# A minibinder against a metal-sulfur cluster biosynthetic enzyme

Our target is this enzyme sequence from Brockia lithotrophica: MEFDEIDLTDIAPINFVGVSEEEKEKILDALGKVVDPEVGVDIINLGLVYDVVRREDGVLHVKMTMTSMGCPFTPLILAETRKALEALRLFPGVEVELVWMPPWDMKTRLSALAKIAFGVFE

Our starting binder has 93 residues: PKKLSRSQKKRMENLMRVVLSRFRRQVKKVLEEEEEGEGPEEAREELKEEIERAIKKLYKLMEKLKKKYDDEEVEELFEEVIEELNEFLEELA

In silico complex, binder last:
């Protein structure tokens, strides 16, 4: 993948479809404001976001996961994700879909800085 | 060389604040438990080693970023965080 800005902290890859480079930057900024309150880390550095796809009708469809199925903050994080993207006023709608496949894995999804924050030194 | 975007810098700043907050809490807990005669044996030494590993990884990450980006503000952020982690090591000395 040739995303130099994504390689900065070994942030887990996000599949962007149908968005410009300028839109991609604004989307990442908005998503970076969404923090998992249990750990204090934004969902980008946690690697929770898998896909960001602009549909033909212009609606932004986001597929994301959680660190575990039992997370009590799941509804909040999903709602905050939708709100942050809606606040951009770039899309006629935003749909956030919770997915469990592929399963979230801390070794492959945490950014380099997030690994330091979690005490994962491998 | 490129510059980091504003959003990249902001995410880095927030995450580094999380790193410092985590270690601050651990240092406080270890020292309080020692004062009360509680906690695992060698908890202090294990925390020191963990902080030292974090510092080493931060230096490595900073060097990696310097190869891709020419951004003085990012270097200053890394150096500031490393300095604070060294202060934690002094508290545990």
């Amino acid at each position: 993948m040739e995303f130099d800005e994504i390689d900065l902290t070994d942030i887990a890859p996000i599949n962007f479809v149908g968005v410009s480079e300028e839109e991609k930057e604004k989307i990442l900024d908005a998503l970076g404001k969404v923090v998992d309150p249990e750990v204090g880390v934004d969902i980008i550095n946690l690697g929770l976001v898998y896909d960001v796809v602009r549909r033909e009708d212009g609606v932004l469809h986001v597929k994301m996961t959680m660190t575990s199925m039992g997370c009590p903050f799941t509804p909040l994080i999903l709602a905050e994700t939708r709100k942050a993207l809606e606040a951009l006023r770039l899309f006629p709608g935003v749909e956030v879909e919770l997915v469990w496949m592929p399963p979230w894995d801390m070794k492959t999804r945490l950014s380099a800085l997030a690994k330091i924050a979690f005490g994962v030194f491998e | 060389p490129k510059k980091l975007s504003r959003s990249q810098k902001k995410r880095m700043e927030n995450l580094m604040r999380v790193v410092l907050s985590r270690f601050r809490r651990q240092v406080k807990k270890v020292l309080e438990e020692e004062e009360e005669g509680e906690g695992p044996e060698e908890a202090r030494e294990e925390l020191k080693e963990e902080i030292e590993r974090a510092i080493k990884k931060l230096y490595k990450l900073m060097e990696k970023l310097k190869k891709k980006y020419d951004d003085e503000e990012v270097e200053e952020l890394f150096e500031e965080v490393i300095e604070e982690l060294n202060e934690f090591l002094e508290e545990l000395a």

The binder lays helices 1 and 2 across a hydrophobic patch formed by target V41, L113, I116, A117 and F121, and reaches the target's N-terminal loop around L8. Every structure and every change in binding here is computed, not measured.

Each variant is compared with the parent, the best design so far. Edited positions belong to the binder, and I will say whenever a residue is the target's.

## Helix 1 and the loop before it

We begin with Q8->M, R11->K and R22->Y in helix 1: predicted binding worsens sharply. In the parent, these positions touch target L8, G32 and A117, respectively. The variant cannot be placed reliably on the target, so we have no new contacts to read and cannot single out an edit.

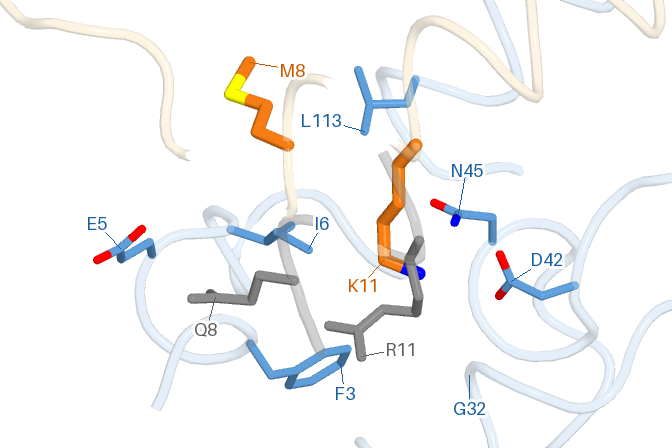
R11->K and Q8->M near target E5, G32 and D42, with old side chains gray, new ones orange and target residues blue. Here and below, any dashes link polar atoms that lie close in one sampled model; the text follows the consensus of the predictions, so the two can differ.

Next comes L15->I in helix 1; relative to the parent, predicted binding improves. Both side chains nestle against target V41, N45, L113 and A114. Isoleucine branches closer to the backbone and may fit this hollow better, though the contacts alone don't show why. We keep it.

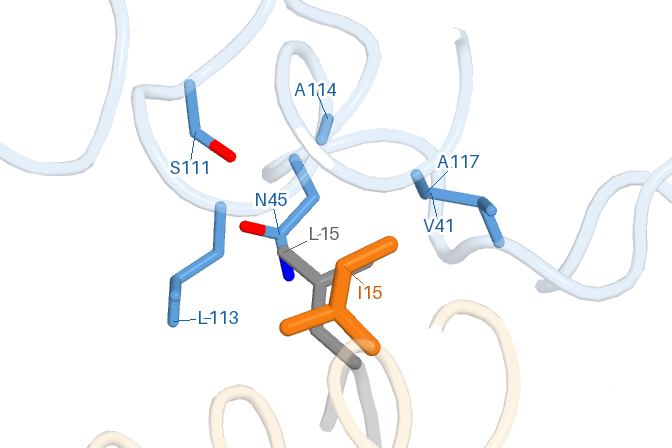
L15->I among target V41, N45, L113 and A114.

Think of S5->R in the opening loop, S7->A in helix 1 and R53->K in helix 2 as a large predicted upgrade. Serine 5 only grazes target E25, whereas arginine forms salt bridges with target E25 and D29. Positions 7 and 53 stay against target D29 and F121, and binder N14 gains a hydrogen bond to the backbone of target G40. Charge pairing is a plausible cause, but the edits come together, and all three go forward.

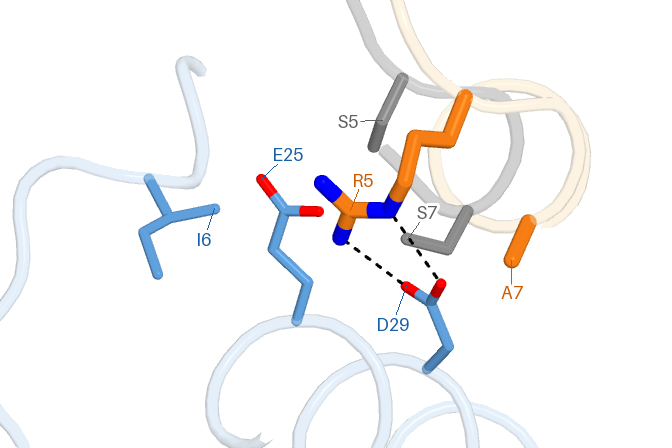
S5->R and S7->A beside target E25 and D29.

## Around the target's N-terminal loop and acidic residues

When introduced into helix 2, M12's neighbors are not what concerns us alone, for this variant combines K64->N and K68->N there with M12->S in helix 1, and it impairs predicted binding. Position 64 gives up a salt bridge with target D10, and 68 leaves target L8; both asparagines turn to target D7. Position 12 skims the target either way. These shorter side chains may cover the surface less well, but we cannot separate their effects.

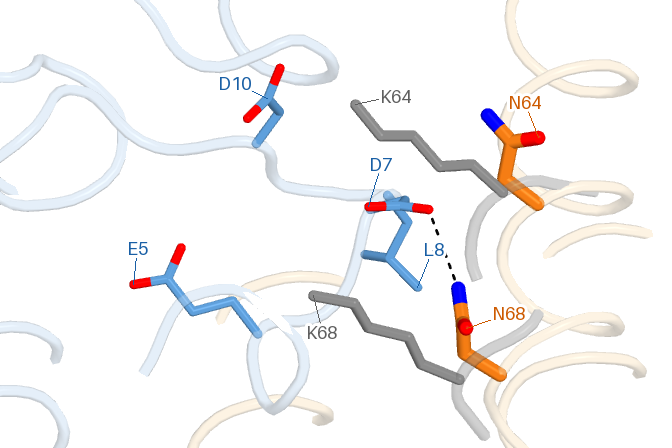
K64->N and K68->N near target D7, L8 and D10.

Once K64->R is in helix 2, predicted affinity is about the same. Arginine keeps the charge but loses the salt bridge to target D10, and binder N14 loses its hydrogen bond. Apparently neither is essential, so that bridge alone is unlikely to explain the previous variant. The parent stays.

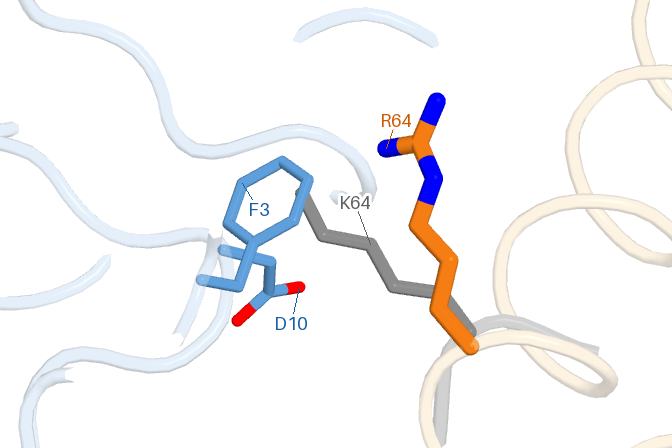
K64->R near target F3 and D10.

Now consider K9->R in helix 1: predicted binding holds. Neither side chain makes lasting contact with the target, so exchanging one positive charge for another probably matters little. We retain lysine.

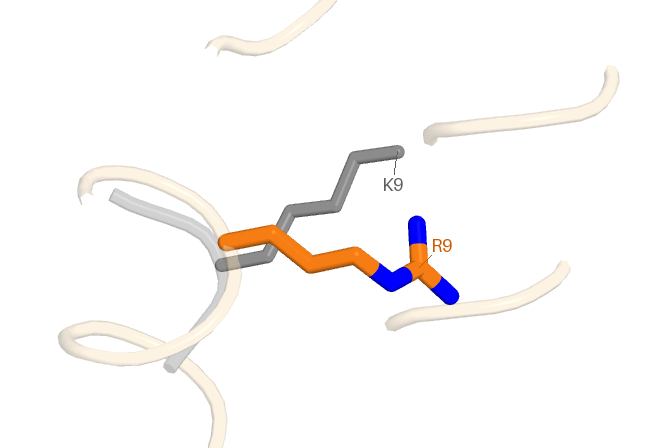
K9->R, with no target residue close enough to draw.

For R11->D and R22->K in helix 1, with K68->R in helix 2, predicted binding deteriorates. In this parent, R11 pairs with target D7 and lies against target D42 and I44. Aspartate loses that salt bridge and puts a negative charge beside target D42, a likely source of repulsion. Lysine 22 still hydrogen-bonds to the backbone of target A117 but no longer packs there, while 68 remains on target L8.

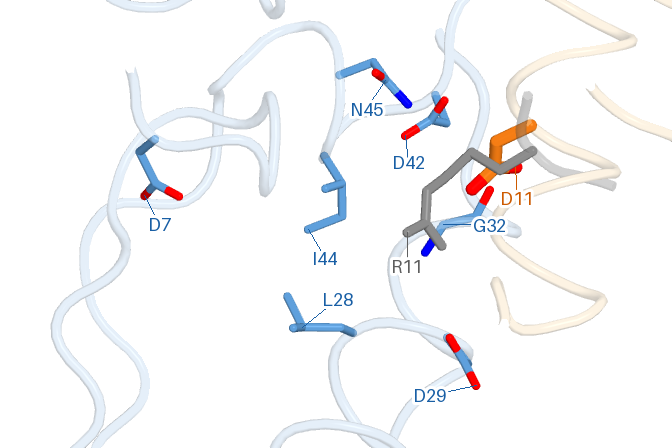
R11->D near target D7, G32, D42 and I44.

Think of L4->F and Y69->E, both in loops, as roughly neutral for predicted binding. Both positions rest against target L8 before and after. This edge seems to tolerate quite different side chains, and we keep the parent.

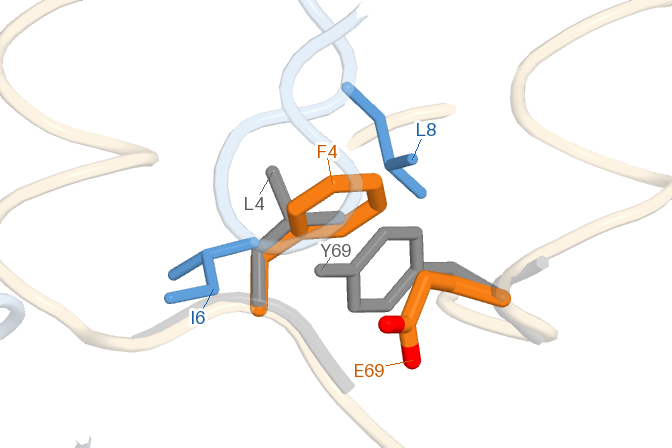
Y69->E and L4->F beside target I6 and L8.

## The hydrophobic patch and its borders

Introduced together, Q8->I and V18->R in helix 1 and E50->P in helix 2 greatly impair predicted binding. Isoleucine 8 finds target E5. Position 18 trades a nonpolar contact with target V41 for contacts with target V39 and A117, including a hydrogen bond to the V39 backbone. Position 50 largely lets go of target F121. A charge beside the hydrophobic patch could be costly, and so could a helix-disrupting proline.

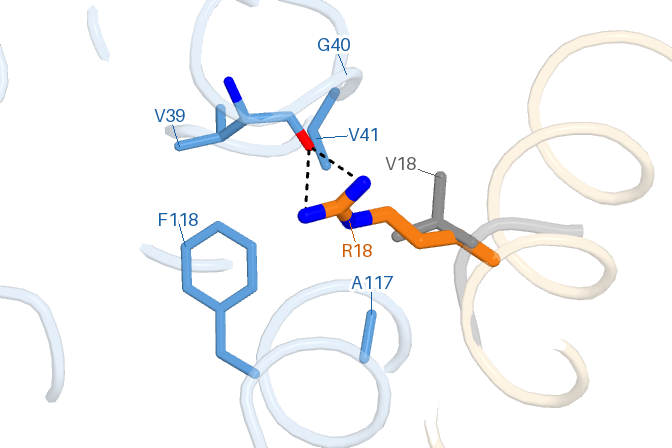
V18->R near target V39, V41 and A117.

With I15->L in helix 1 and A54->M in helix 2, predicted affinity is much lower. Leucine touches the same hollow, plus target N45 and F118, while position 54 moves from target F121 to A117. The binder shifts, and its R5 loses the bridge to target D29. This agrees with the earlier preference for isoleucine, although the bulkier methionine may also push the binder aside.

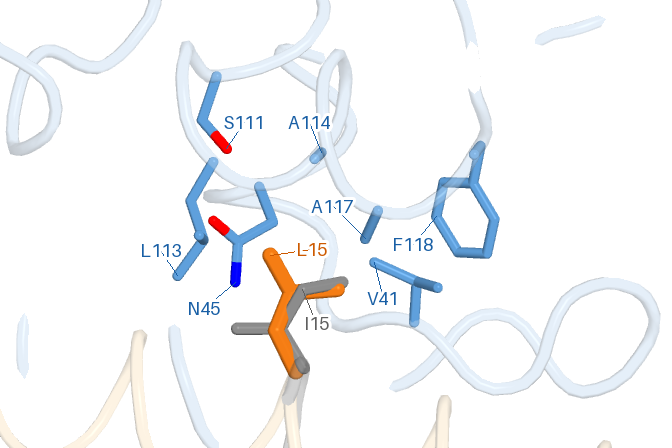
I15->L among target V41, L113, A114 and F118.

We turn to R22->F in helix 1 and L65->V in helix 2: predicted binding worsens. Phenylalanine cannot donate arginine's hydrogen bond to the backbone of target A117, and only brushes the surface. Position 65 keeps its contact with target L8, which makes 22 the likelier cause, though neither edit is tested alone.

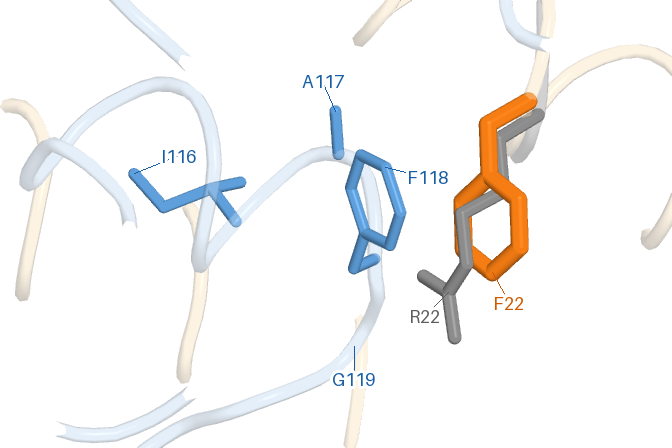
R22->F beside target I116 and A117.

For R5->K in the opening loop, with K53->W and A54->M in helix 2, predicted binding declines. Lysine still touches target E25 but forms neither of arginine's salt bridges. Positions 53 and 54 both leave target F121, and the binder shifts. Both variants containing M54 are displaced, hinting that this position has little room.

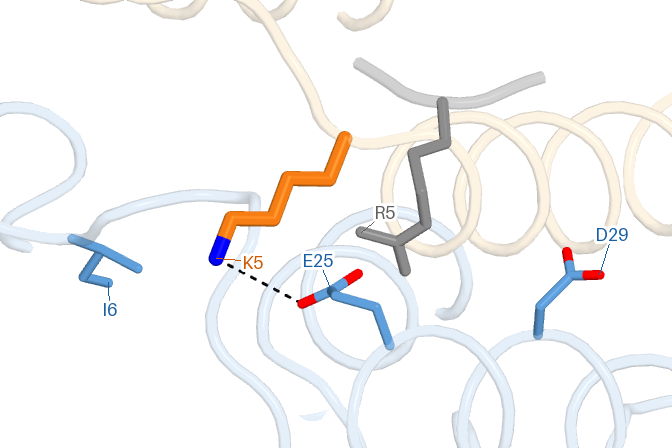
R5->K near target E25 and D29.

Think of R11->H, alone in helix 1, as a predicted downgrade. Arginine's salt bridge with target D7 and its packing against target D42 and I44 give way to a backbone hydrogen bond with target N45. Histidine is shorter and mostly uncharged, so it probably suits this acidic neighborhood less well.

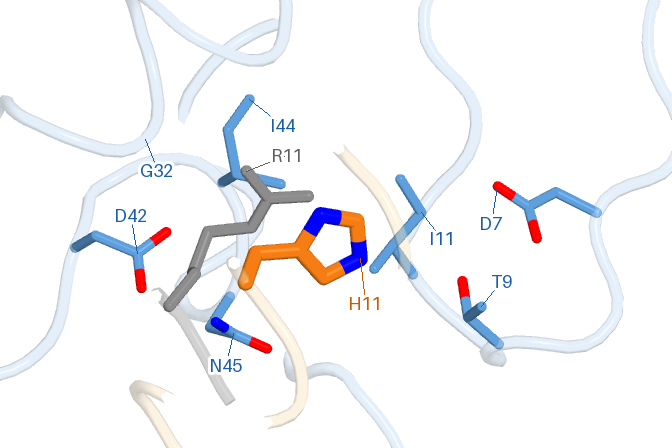
R11->H near target D7, D42, I44 and N45.

Introduced as a pair, V19->I in helix 1 and F78->Y in helix 3 improve predicted binding. Isoleucine retains valine's contacts with target I116 and A117, and its extra carbon extends the packing to target L113. Tyrosine just reaches that same leucine, where phenylalanine has no stable contact. Fuller coverage of the patch may explain the gain, and both edits enter the parent.

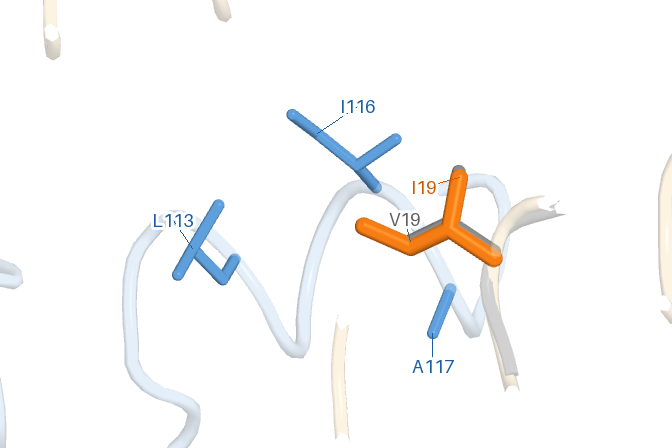
V19->I against target L113, I116 and A117.

## The rim of the interface

Once K53->L and K64->R are in helix 2, predicted affinity is essentially unchanged. Leucine lies against target F121 as lysine does, suggesting that carbon atoms matter more than charge there. Position 64 again loses its bridge to target D10 at no evident cost. We keep both lysines.

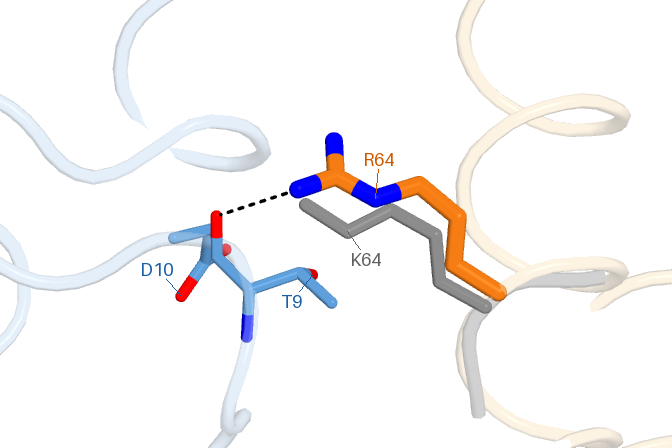
K64->R near target T9 and D10.

Now take K68->Y in helix 2: predicted binding holds. The ring rests on target L8, as the lysine chain does, and seems to add nothing useful. The parent stands.

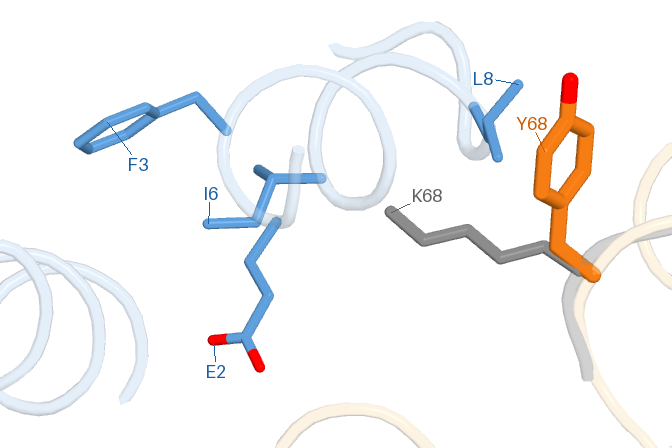
K68->Y near target I6 and L8.

For R5->V in the opening loop, predicted binding deteriorates. Valine still touches target E25 but cannot form the salt bridges with target E25 and D29. This single edit supports the inference that arginine contributes through charge pairing.

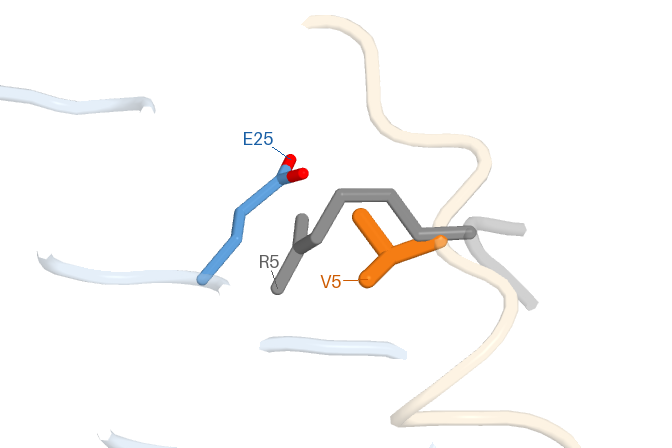
R5->V beside target E25, with the old binder laid onto the new pose.

Think of R11->M in helix 1 and Y78->A in helix 3 as a predicted downgrade. Methionine stays against target D42 without a complementary charge, and exchanges target I44 for G32. Alanine loses the light touch on target L113, and binder I19 loses that contact too. Either edit could be responsible, and neither is kept.

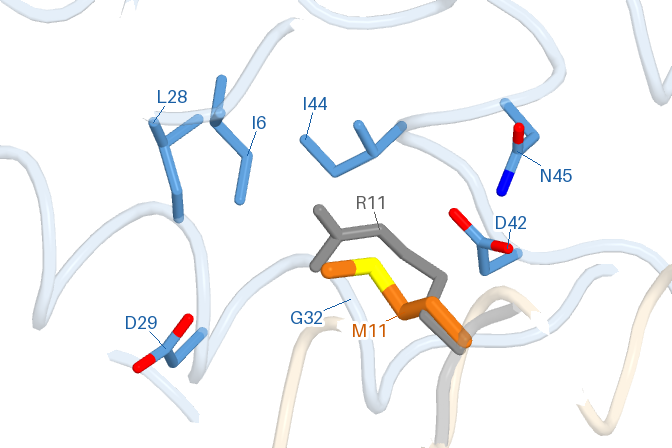
R11->M near target G32, D42 and I44.

## The assembled interface

The best design carries S5->R, S7->A, L15->I, V19->I, R53->K and F78->Y. Its interface is modelled with confidence, and it is predicted to bind far better than the start.

Here is its sequence: PKKLRRAQKKRMENIMRVILSRFRRQVKKVLEEEEEGEGPEEAREELKEEIEKAIKKLYKLMEKLKKKYDDEEVEELYEEVIEELNEFLEELA

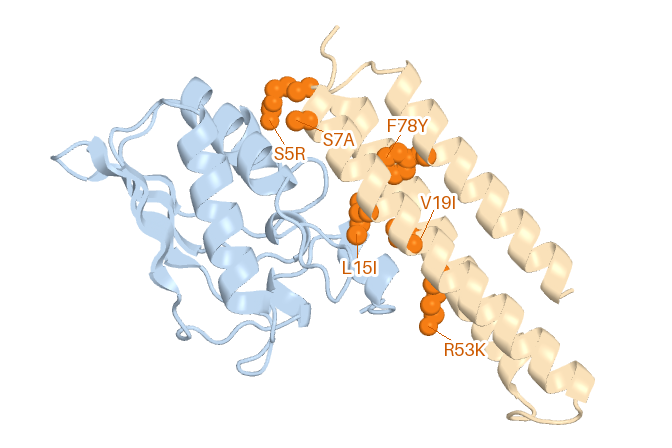
The whole final complex, with the target pale blue, the binder pale orange and side chains that differ from the start as orange spheres.

So what does this target want? The predictions favor a branched hydrophobic center: binder I15 against target V41, L113 and A114, and I19 against target L113, I116 and A117, though I19 arrives only together with Y78. Binder M16, V18, L58 and L61 complete that surface.

Around it, they favor arginine at 5 for target E25 and D29, and at 11 beside target D42. Arginine also looks preferable at 22, by the backbone of target A117, although that evidence comes from combined edits. Binder positions 4, 9, 64, 68 and 69 appear more forgiving.

The predictions argue against replacing those arginines, even with lysine. With the caution that these edits also come in combinations, they suggest avoiding a negative charge at 11, a positive charge at 18, proline at 50, and bulk at 54, where a small alanine sits against target F121.